# Designing a minibinder against bovine Ran guanine nucleotide release factor

This site on the Ran guanine nucleotide release factor of Bos taurus poses a mixed chemical problem. Acidic side chains and exposed backbone lie beside prolines and other nonpolar groups, spread over a loop and the neighboring helices and strands. A binder has to cover the nonpolar surface while compensating polar groups for the water they lose.

Target sequence: MEPTRDNPLFGGAFSATLPPGAIDVSDLRPVPDHQEVFCHRVTDQSLIVELLELQAHVQGEEAARYHFEDVGGVQEARAVQVETVQPLVLEKLALRGCCQEAWILSGQQQVAKENQQVAKYVTLHQALLRLPQYQTDLLLTFNQPPPENRSSLGPENLSIPPWSLGDFEQLVTSLTLHDPNIFGPE

Starting minibinder, 68 residues: GIELTEEEYEELAEYLMREYGVKLYRRRETEKRINYLLVLPDGERYLSIQYHKKFKEVIIWFYRSPPR

Structure prediction before any mutation:
Amino acid sequence: MEPTRDNPLFGGAFSATLPPGAIDVSDLRPVPDHQEVFCHRVTDQSLIVELLELQAHVQGEEAARYHFEDVGGVQEARAVQVETVQPLVLEKLALRGCCQEAWILSGQQQVAKENQQVAKYVTLHQALLRLPQYQTDLLLTFNQPPPENRSSLGPENLSIPPWSLGDFEQLVTSLTLHDPNIFGPE
Amino acid sequence: GIELTEEEYEELAEYLMREYGVKLYRRRETEKRINYLLVLPDGERYLSIQYHKKFKEVIIWFYRSPPR
């Protein structure tokens, strides 16, 4: 039994394996229709899948850096630091039939706390899957705040473990396109 | 957001297209949402009008390029 059909994204045009404990943020507040957003039930972790316009002016790992820095600007980060950028193995992706290049980036974004002297760092992992046939940069983001931001570890926190990078990588590799008509007019 | 029924939302979208010179770029509907993406009269700006079925609310986003 393939679990990817049990987790529809974008109205079923895509599907993917979500890690345990994922809450669909669109059930709580409005989310743009080109995004799917999930948060962990008990931690501050989140996952975002976005359908973005292909940024043809950047190529290779420079494209991954572009999107990571663009996210930092939107989050008003005090500092944006890329730690690693690595190609993803296309053969492992469910999207290998239409994905021409793929990257995973890990980095940090330093955000200032209101009325605090100590800034906090948020770890981000981003997968960029480039679908030039569809004029699309598919961006997946795993936001992993530092452990200190979580409340004390009570029994409820242990019932659903925090998401790992492996969980994120499974989401990325399982992502499947069922209906390319989602990309509509070119 | 603005609270409307689904029918009132559809009427709003039709009214905007009829009366304000905006053109339909894309309409997308899922179990949870209806989204009209409209091109403003200048042909360069995009207006997203989203109806969230659970909250019965209209949410508006503005874009300089159409999201995919």

Every structure and outcome here is a computed prediction, with no laboratory measurement behind it. Each candidate is made from the incumbent, the best design so far, and compared with it. Target residues are always marked as such, and all others belong to the binder.

## 1. His52Asp + Ser65Pro

His52Asp + Ser65Pro is predicted to be a large improvement. In the third strand, His52 hydrogen-bonds to the backbone of target Ser26, whereas Asp52 rests against target Pro30. In the C-terminal tail, Pro65 gives up the serine's hydrogen bond to target Glu53 and only grazes the surface. These contacts do not readily explain the gain, and this comparison cannot assign it to either substitution. Both carry forward.

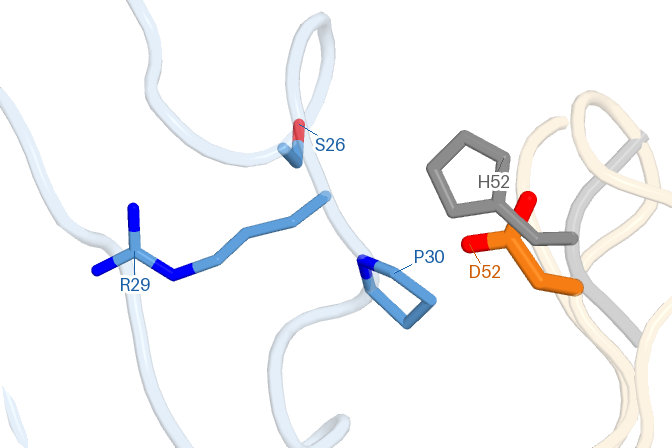
His52Asp beside target Ser26, Arg29 and Pro30, with the old side chain in gray, the new one in orange and target residues in blue. These views use one predicted model apiece and draw its polar contacts as dashes; the text goes by what most predictions agree on, which may be fewer bonds.

## 2. Trp61Phe

For Trp61Phe, the computed binding verdict is unfavorable. Both rings lie against target Pro32 from the fourth strand, and Phe55 gains contact with target Asp27. Aromatic faces pair well with proline, and the broader indole probably covers this part of the target loop better. Trp61 stays.

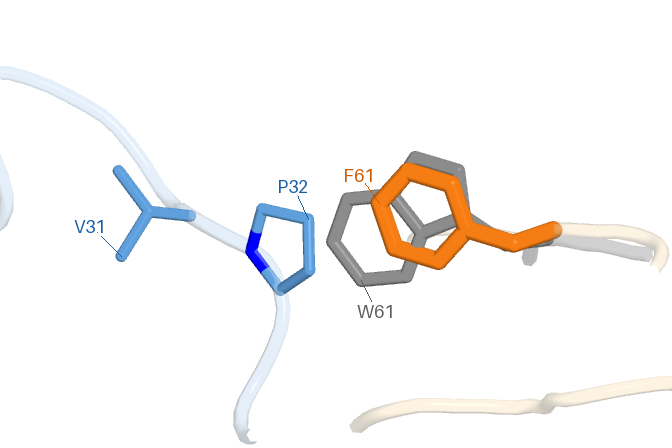
Trp61Phe beside target Val31 and Pro32.

## 3. Pro67Asn + Arg68Phe

The Pro67Asn + Arg68Phe candidate looks, as modelled, like a far worse binder than the incumbent. The terminal Arg68 pairs backbones with target Leu51 and hydrogen-bonds to target Thr136 and the backbone of target Tyr134 and Phe183. Phe68 loses these bonds and lies against target Asp33, His34, Leu51 and Ile182. Position 67 leaves target His34 to bond with target Tyr134, Gln135 and Thr136.

The binder shifts, breaking the polar links of Arg28 and Asn35 to target Asp33. The original tail plausibly anchors the pose, and it is retained.

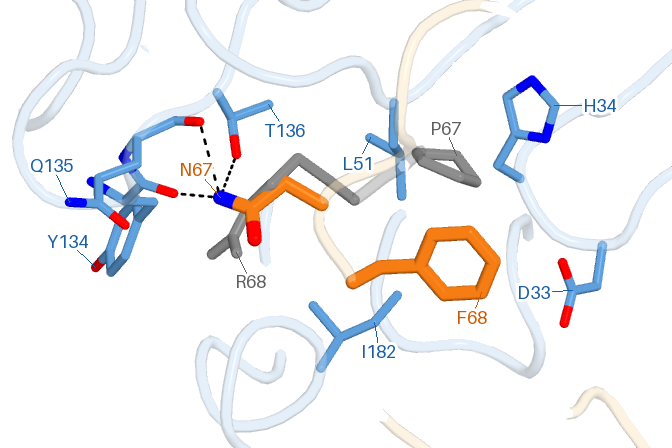
Pro67Asn + Arg68Phe among target Asp33, His34, Leu51, Tyr134, Gln135, Thr136 and Ile182.

## 4. Tyr63Asn + Pro65Thr

Tyr63Asn + Pro65Thr is expected to leave binding about as it is. In the fourth strand, Asn63 loses the tyrosine's packing against target His34, while Thr65 reaches target Leu52 and Gln55 and hydrogen-bonds to target Asp70. Elsewhere, Tyr25 gains a bond to target Glu53, but Arg28 and Lys32 lose their salt bridges. Gains and losses may cancel, and the incumbent stands.

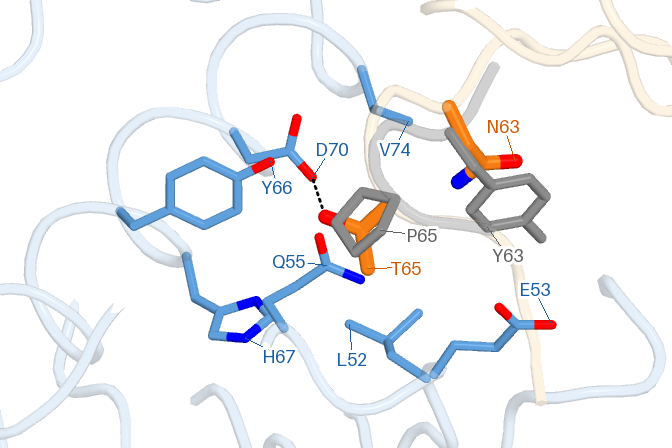
Tyr63Asn + Pro65Thr near target Leu52, Gln55, Asp70 and Val74, with the old binder overlaid on the new pose.

## 5. Thr30Gln + Pro65Leu

Thr30Gln + Pro65Leu is a predicted impairment. In the first strand, Thr30 has no steady partner, whereas Gln30 bonds to the backbone of target Asp33. Leu65 only brushes target Gln55 and Tyr66, and Arg28 loses its bond to the backbone of target Ile182. That loss, or a poorly buried leucine, may outweigh the new bond. Neither substitution is kept.

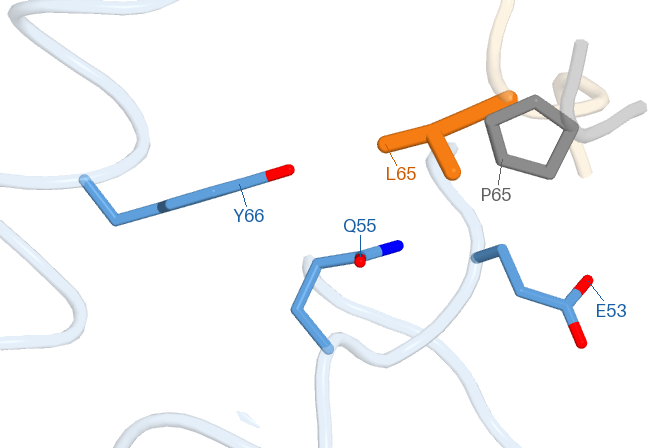
Pro65Leu beside target Glu53, Gln55 and Tyr66.

## 6. Pro65Ser

For Pro65Ser, the predicted binding verdict is favorable. The restored serine settles against target Glu53, which proline hardly reaches. A small polar residue with a freer backbone may let the tail fit this target strand better.

This candidate becomes the incumbent. It differs from the start only by His52Asp, so the gain so far belongs to that substitution. Perhaps the shorter aspartate fits more comfortably beside target Pro30.

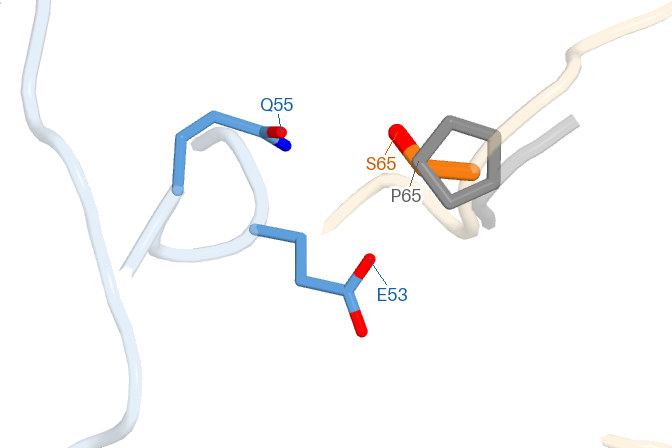
Pro65Ser beside target Glu53 and Gln55.

## 7. Glu57Trp + Trp61Phe

The Glu57Trp + Trp61Phe candidate looks like a far worse binder in the prediction. Both fourth-strand positions keep their partners, target Pro30 and Pro32 respectively. However, Arg28 loses its salt bridge to target Asp33, and Arg33 its bond to the backbone of target Val31. Trp61Phe is already unfavorable alone, and extra bulk at position 57 may further disturb the sheet's fit. The pair is dropped.

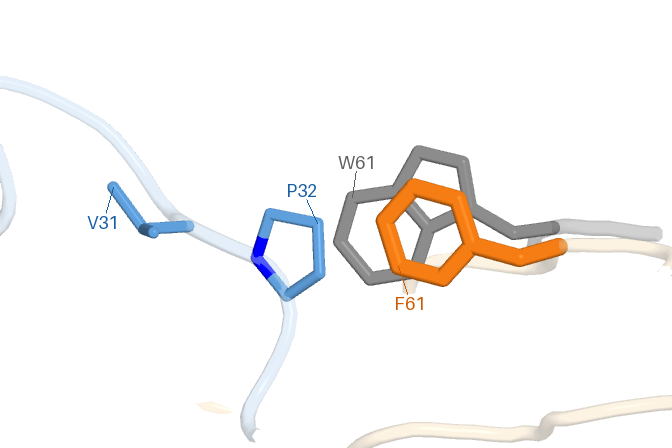
Trp61Phe with target Val31 and Pro32.

## 8. Lys32Asp + Tyr63Arg

Lys32Asp + Tyr63Arg is expected to make little difference to binding. The loop residue Lys32 forms a salt bridge with target Asp24 and a hydrogen bond with target Ser26, and Asp32 keeps neither. Arg63 leaves target His34 for salt bridges with target Glu50 and Asp70, while Arg28 switches from target Asp33 to target Glu186. The acidic surface seems to offer alternative partners that offset the losses. The incumbent is unchanged.

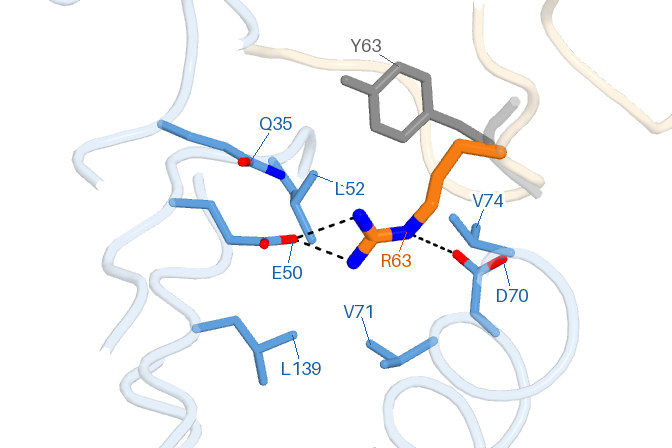
Tyr63Arg near target Glu50, Leu52, Asp70 and Val74, with the old binder overlaid on the new pose.

## 9. Ile59Tyr + Pro66Leu

Ile59Tyr + Pro66Leu is a probable wash in the modelling. Tyr59, in the fourth strand, meets target Pro30 as isoleucine does. Leu66 stays against target Glu53 and adds backbone hydrogen bonding, plausibly helped by the amide hydrogen that proline lacks. In a possible trade, Arg33 and Asn35 lose their bonds to target Val31 and Asp33. Neither substitution carries forward.

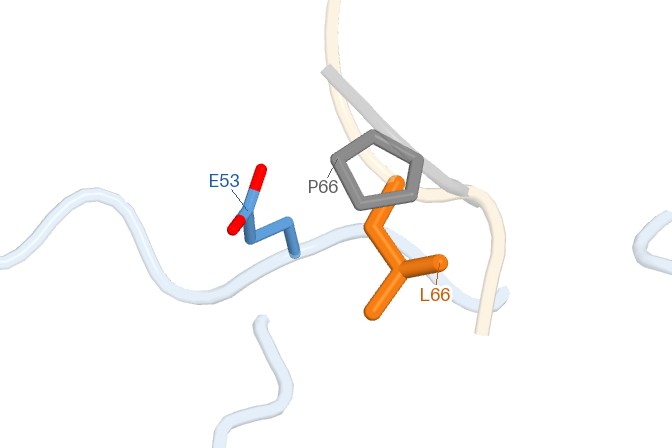
Pro66Leu beside target Glu53.

## 10. Arg28Lys + Ser65Asp

For Arg28Lys + Ser65Asp, the computed verdict on binding is unfavorable. In the first strand, Lys28 preserves the salt bridge to target Asp33 but lacks arginine's bond to the backbone of target Ile182. Asp65 leaves target Glu53 and bonds to target Tyr66, placing its negative charge near target Asp70. Either lysine's more limited bonding or charge repulsion could be responsible. The incumbent holds.

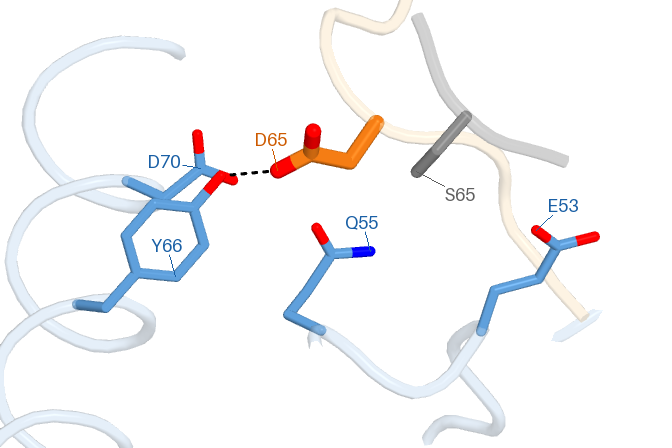
Ser65Asp among target Glu53, Gln55, Tyr66 and Asp70.

## 11. Ala13Val + Lys23Arg

The Ala13Val + Lys23Arg candidate is predicted to bind neither better nor worse than the incumbent. Position 13 in the helix and position 23 in the first strand have no lasting contact with the target, before or after. Such conservative changes away from the interface appear to be tolerated, but they are not adopted.

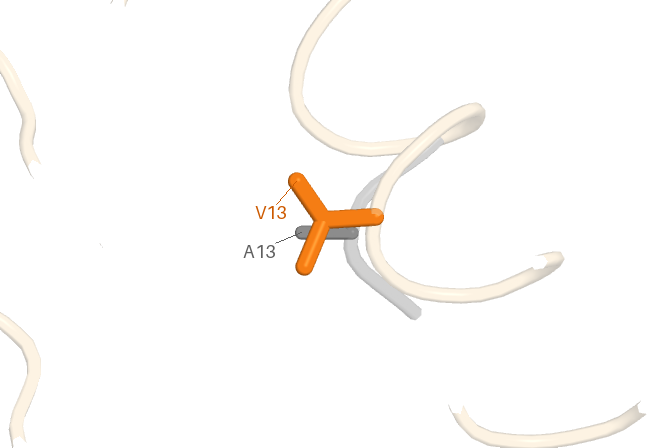
Ala13Val, with no target residue close enough to be drawn.

## 12. Asn35Lys + Pro66Asn

Asn35Lys + Pro66Asn is expected to weaken binding greatly. In the incumbent, Asn35 in the second strand hydrogen-bonds to target Asp33, and Pro66 lies against target Glu53. The candidate cannot be placed reliably on the target, so there are no new contacts to explain the result. Lysine may be too long for its position despite its complementary charge, or the tail may loosen without proline. Both substitutions are discarded.

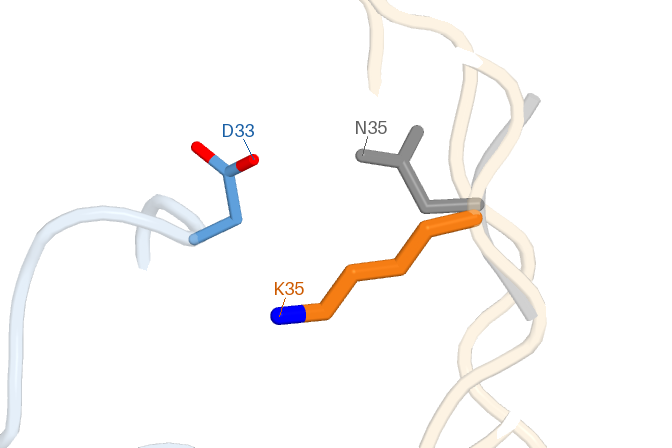
Asn35Lys and target Asp33, with the old binder overlaid on the new pose.

## 13. Gln50Val + Tyr63Val

Gln50Val + Tyr63Val is predicted to be a large impairment. From the third strand, Gln50 hydrogen-bonds to the backbone of target Val31 and Asp33. Valine keeps its contact with target Pro32 but has no polar group for those bonds. Val63 trades target His34 for target Val74, and Arg28 and Lys32 lose salt bridges. Other replacements of Tyr63 occur in neutral pairs, so the missing glutamine amide is a plausible cause, though it is not tested alone. The incumbent remains.

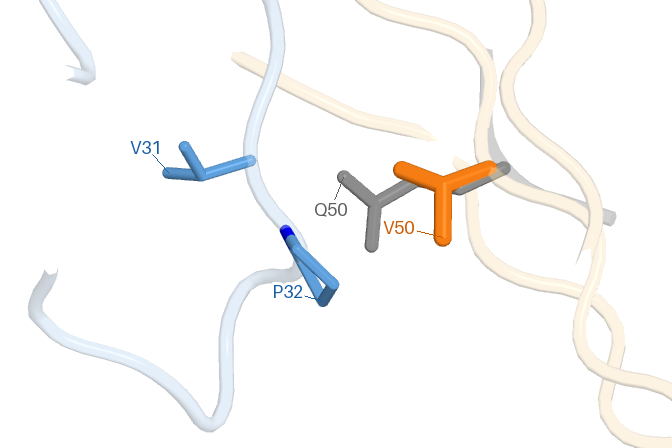
Gln50Val beside target Val31 and Pro32, with the old binder overlaid on the new pose.

## 14. Tyr63Ser + Ser65Tyr

For Tyr63Ser + Ser65Tyr, the modelled binding verdict is unfavorable. Ser63 gives up target His34 and finds no steady partner. Tyr65 stays against target Glu53 and adds hydrogen bonds to target Gln55 and Tyr66, but Arg28 and Lys32 lose their salt bridges to target Asp33 and Asp24. The relocated ring apparently fails to repay these losses, and the swap is not kept.

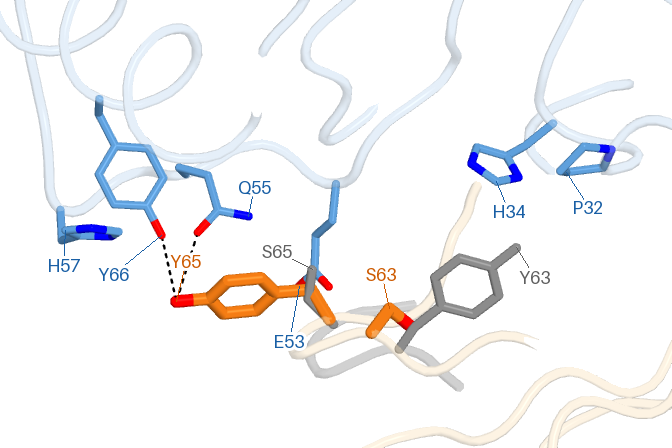
Tyr63Ser + Ser65Tyr near target His34, Glu53, Gln55 and Tyr66.

## 15. Glu44Arg + Ile59Glu

The Glu44Arg + Ile59Glu candidate looks, as computed, like a slightly better binder than the incumbent. Loop position 44 has no steady target contact with either side chain, and Glu59 rests against target Pro30 just as isoleucine does. The contacts do not explain this small gain or show which substitution supplies it. Both enter the new incumbent.

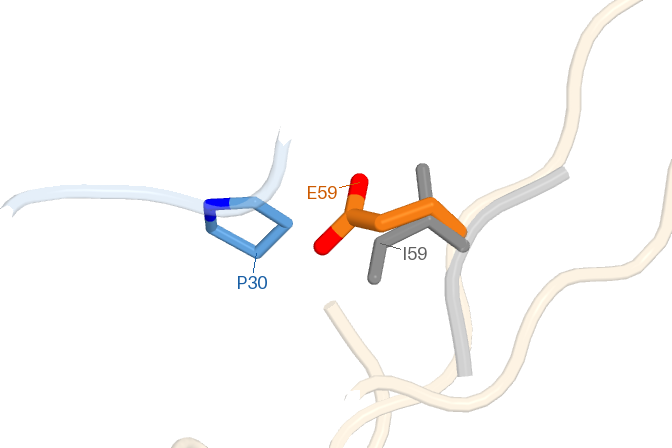
Ile59Glu beside target Pro30.

## 16. Glu59Tyr + Trp61Phe

Glu59Tyr + Trp61Phe is expected to weaken binding sharply. The new rings still meet target Pro30 and Pro32, but Asp52 loses contact with target Pro30, and Arg28 and Arg33 lose their polar links to target Asp33 and Val31. As in candidate 7, shrinking position 61 while enlarging a neighbor may unsettle the sheet against the target loop. Glu59 and Trp61 stay.

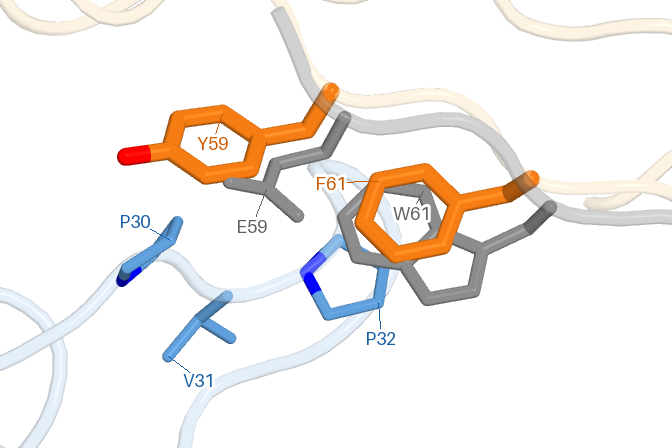
Glu59Tyr + Trp61Phe beside target Pro30, Val31 and Pro32.

## 17. Phe55Lys + Pro66Leu

Phe55Lys + Pro66Leu is a probable impairment according to the prediction. From its loop, Phe55 covers target Asp27, Leu28, Arg29 and Pro30, a stretch that lysine only skims. Leu66 again adds a backbone hydrogen bond to target Glu53, while Lys32 trades target Asp24 and Ser26 for target Asp27. Since Pro66Leu also occurs in a neutral pair, lost aromatic packing is a reasonable but unproven explanation. Neither substitution is retained.

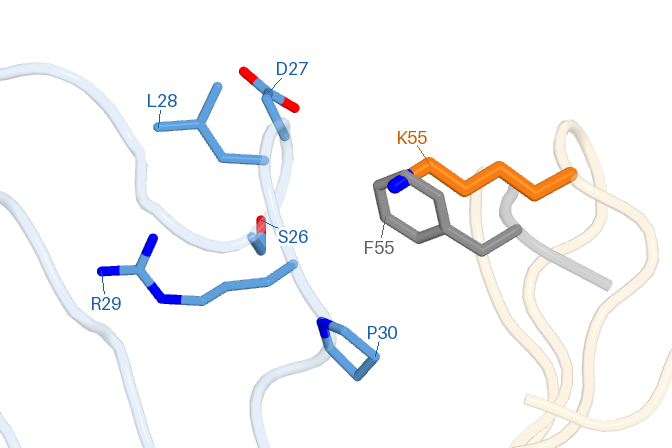
Phe55Lys beside target Ser26, Asp27, Leu28, Arg29 and Pro30.

## 18. Glu59Tyr + Ser65Asp

For Glu59Tyr + Ser65Asp, the predicted binding verdict is slightly unfavorable. Tyr59 keeps contact with target Pro30, but Asp52 and Phe55 lose theirs. Asp65 gains a hydrogen bond to target Gln55 while sitting against the like-charged target Glu53. Mild crowding or repulsion could account for the small decline, and the incumbent stands.

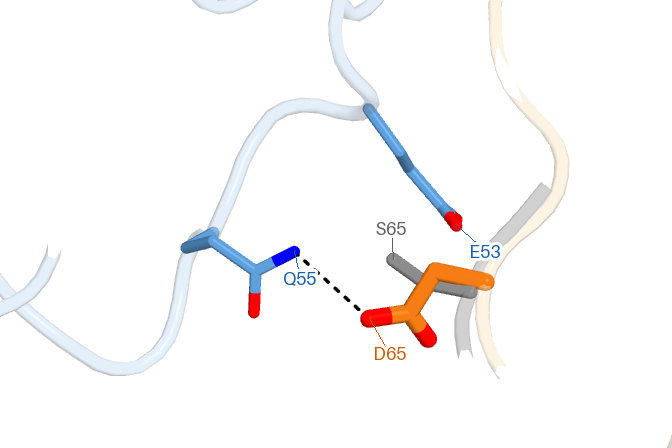
Ser65Asp beside target Glu53 and Gln55.

## The final design and what the target favors

The best design overall is candidate 15, which carries Glu44Arg + His52Asp + Ile59Glu. It is predicted to bind far better than the start, and its interface is modelled with confidence.

Final sequence: GIELTEEEYEELAEYLMREYGVKLYRRRETEKRINYLLVLPDGRRYLSIQYDKKFKEVEIWFYRSPPR

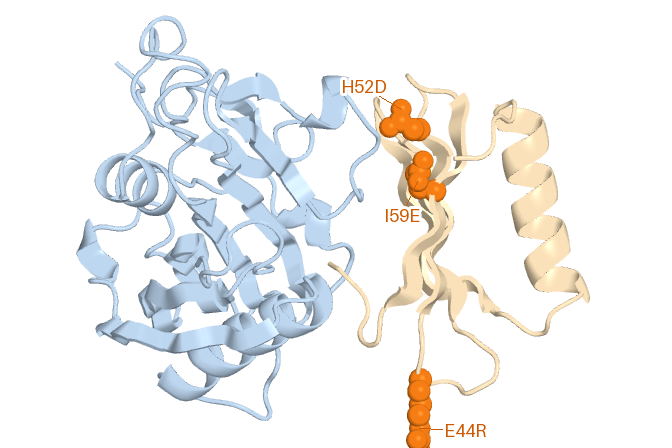
The whole final complex, with the target in pale blue, the binder in pale orange and side chains that differ from the start as orange spheres.

The predictions favor a sheet that fits closely around the target loop from Arg29 to His34. Aspartate is clearly preferred to histidine at position 52, beside target Pro30, and tryptophan to phenylalanine at position 61, over target Pro32. Serine is preferred to proline at position 65, against target Glu53. These are the preferences that individual substitutions isolate.

Paired substitutions suggest, less firmly, keeping an aromatic ring at position 55 and the amides of Gln50 and Asn35 against the target loop. They also favor Arg28 spanning target Asp33 and Ile182, and a tail ending in Pro67 and Arg68, with the arginine bonded to target Leu51, Tyr134, Thr136 and Phe183. Positions 32, 59 and 63 appear more adaptable, sometimes through compensating contacts.

The predictions argue against shrinking Trp61, especially while adding bulk at position 57 or 59. They lean against acidic or bulky side chains at position 65, and against buying a new hydrogen bond at the cost of the existing fit around the target loop.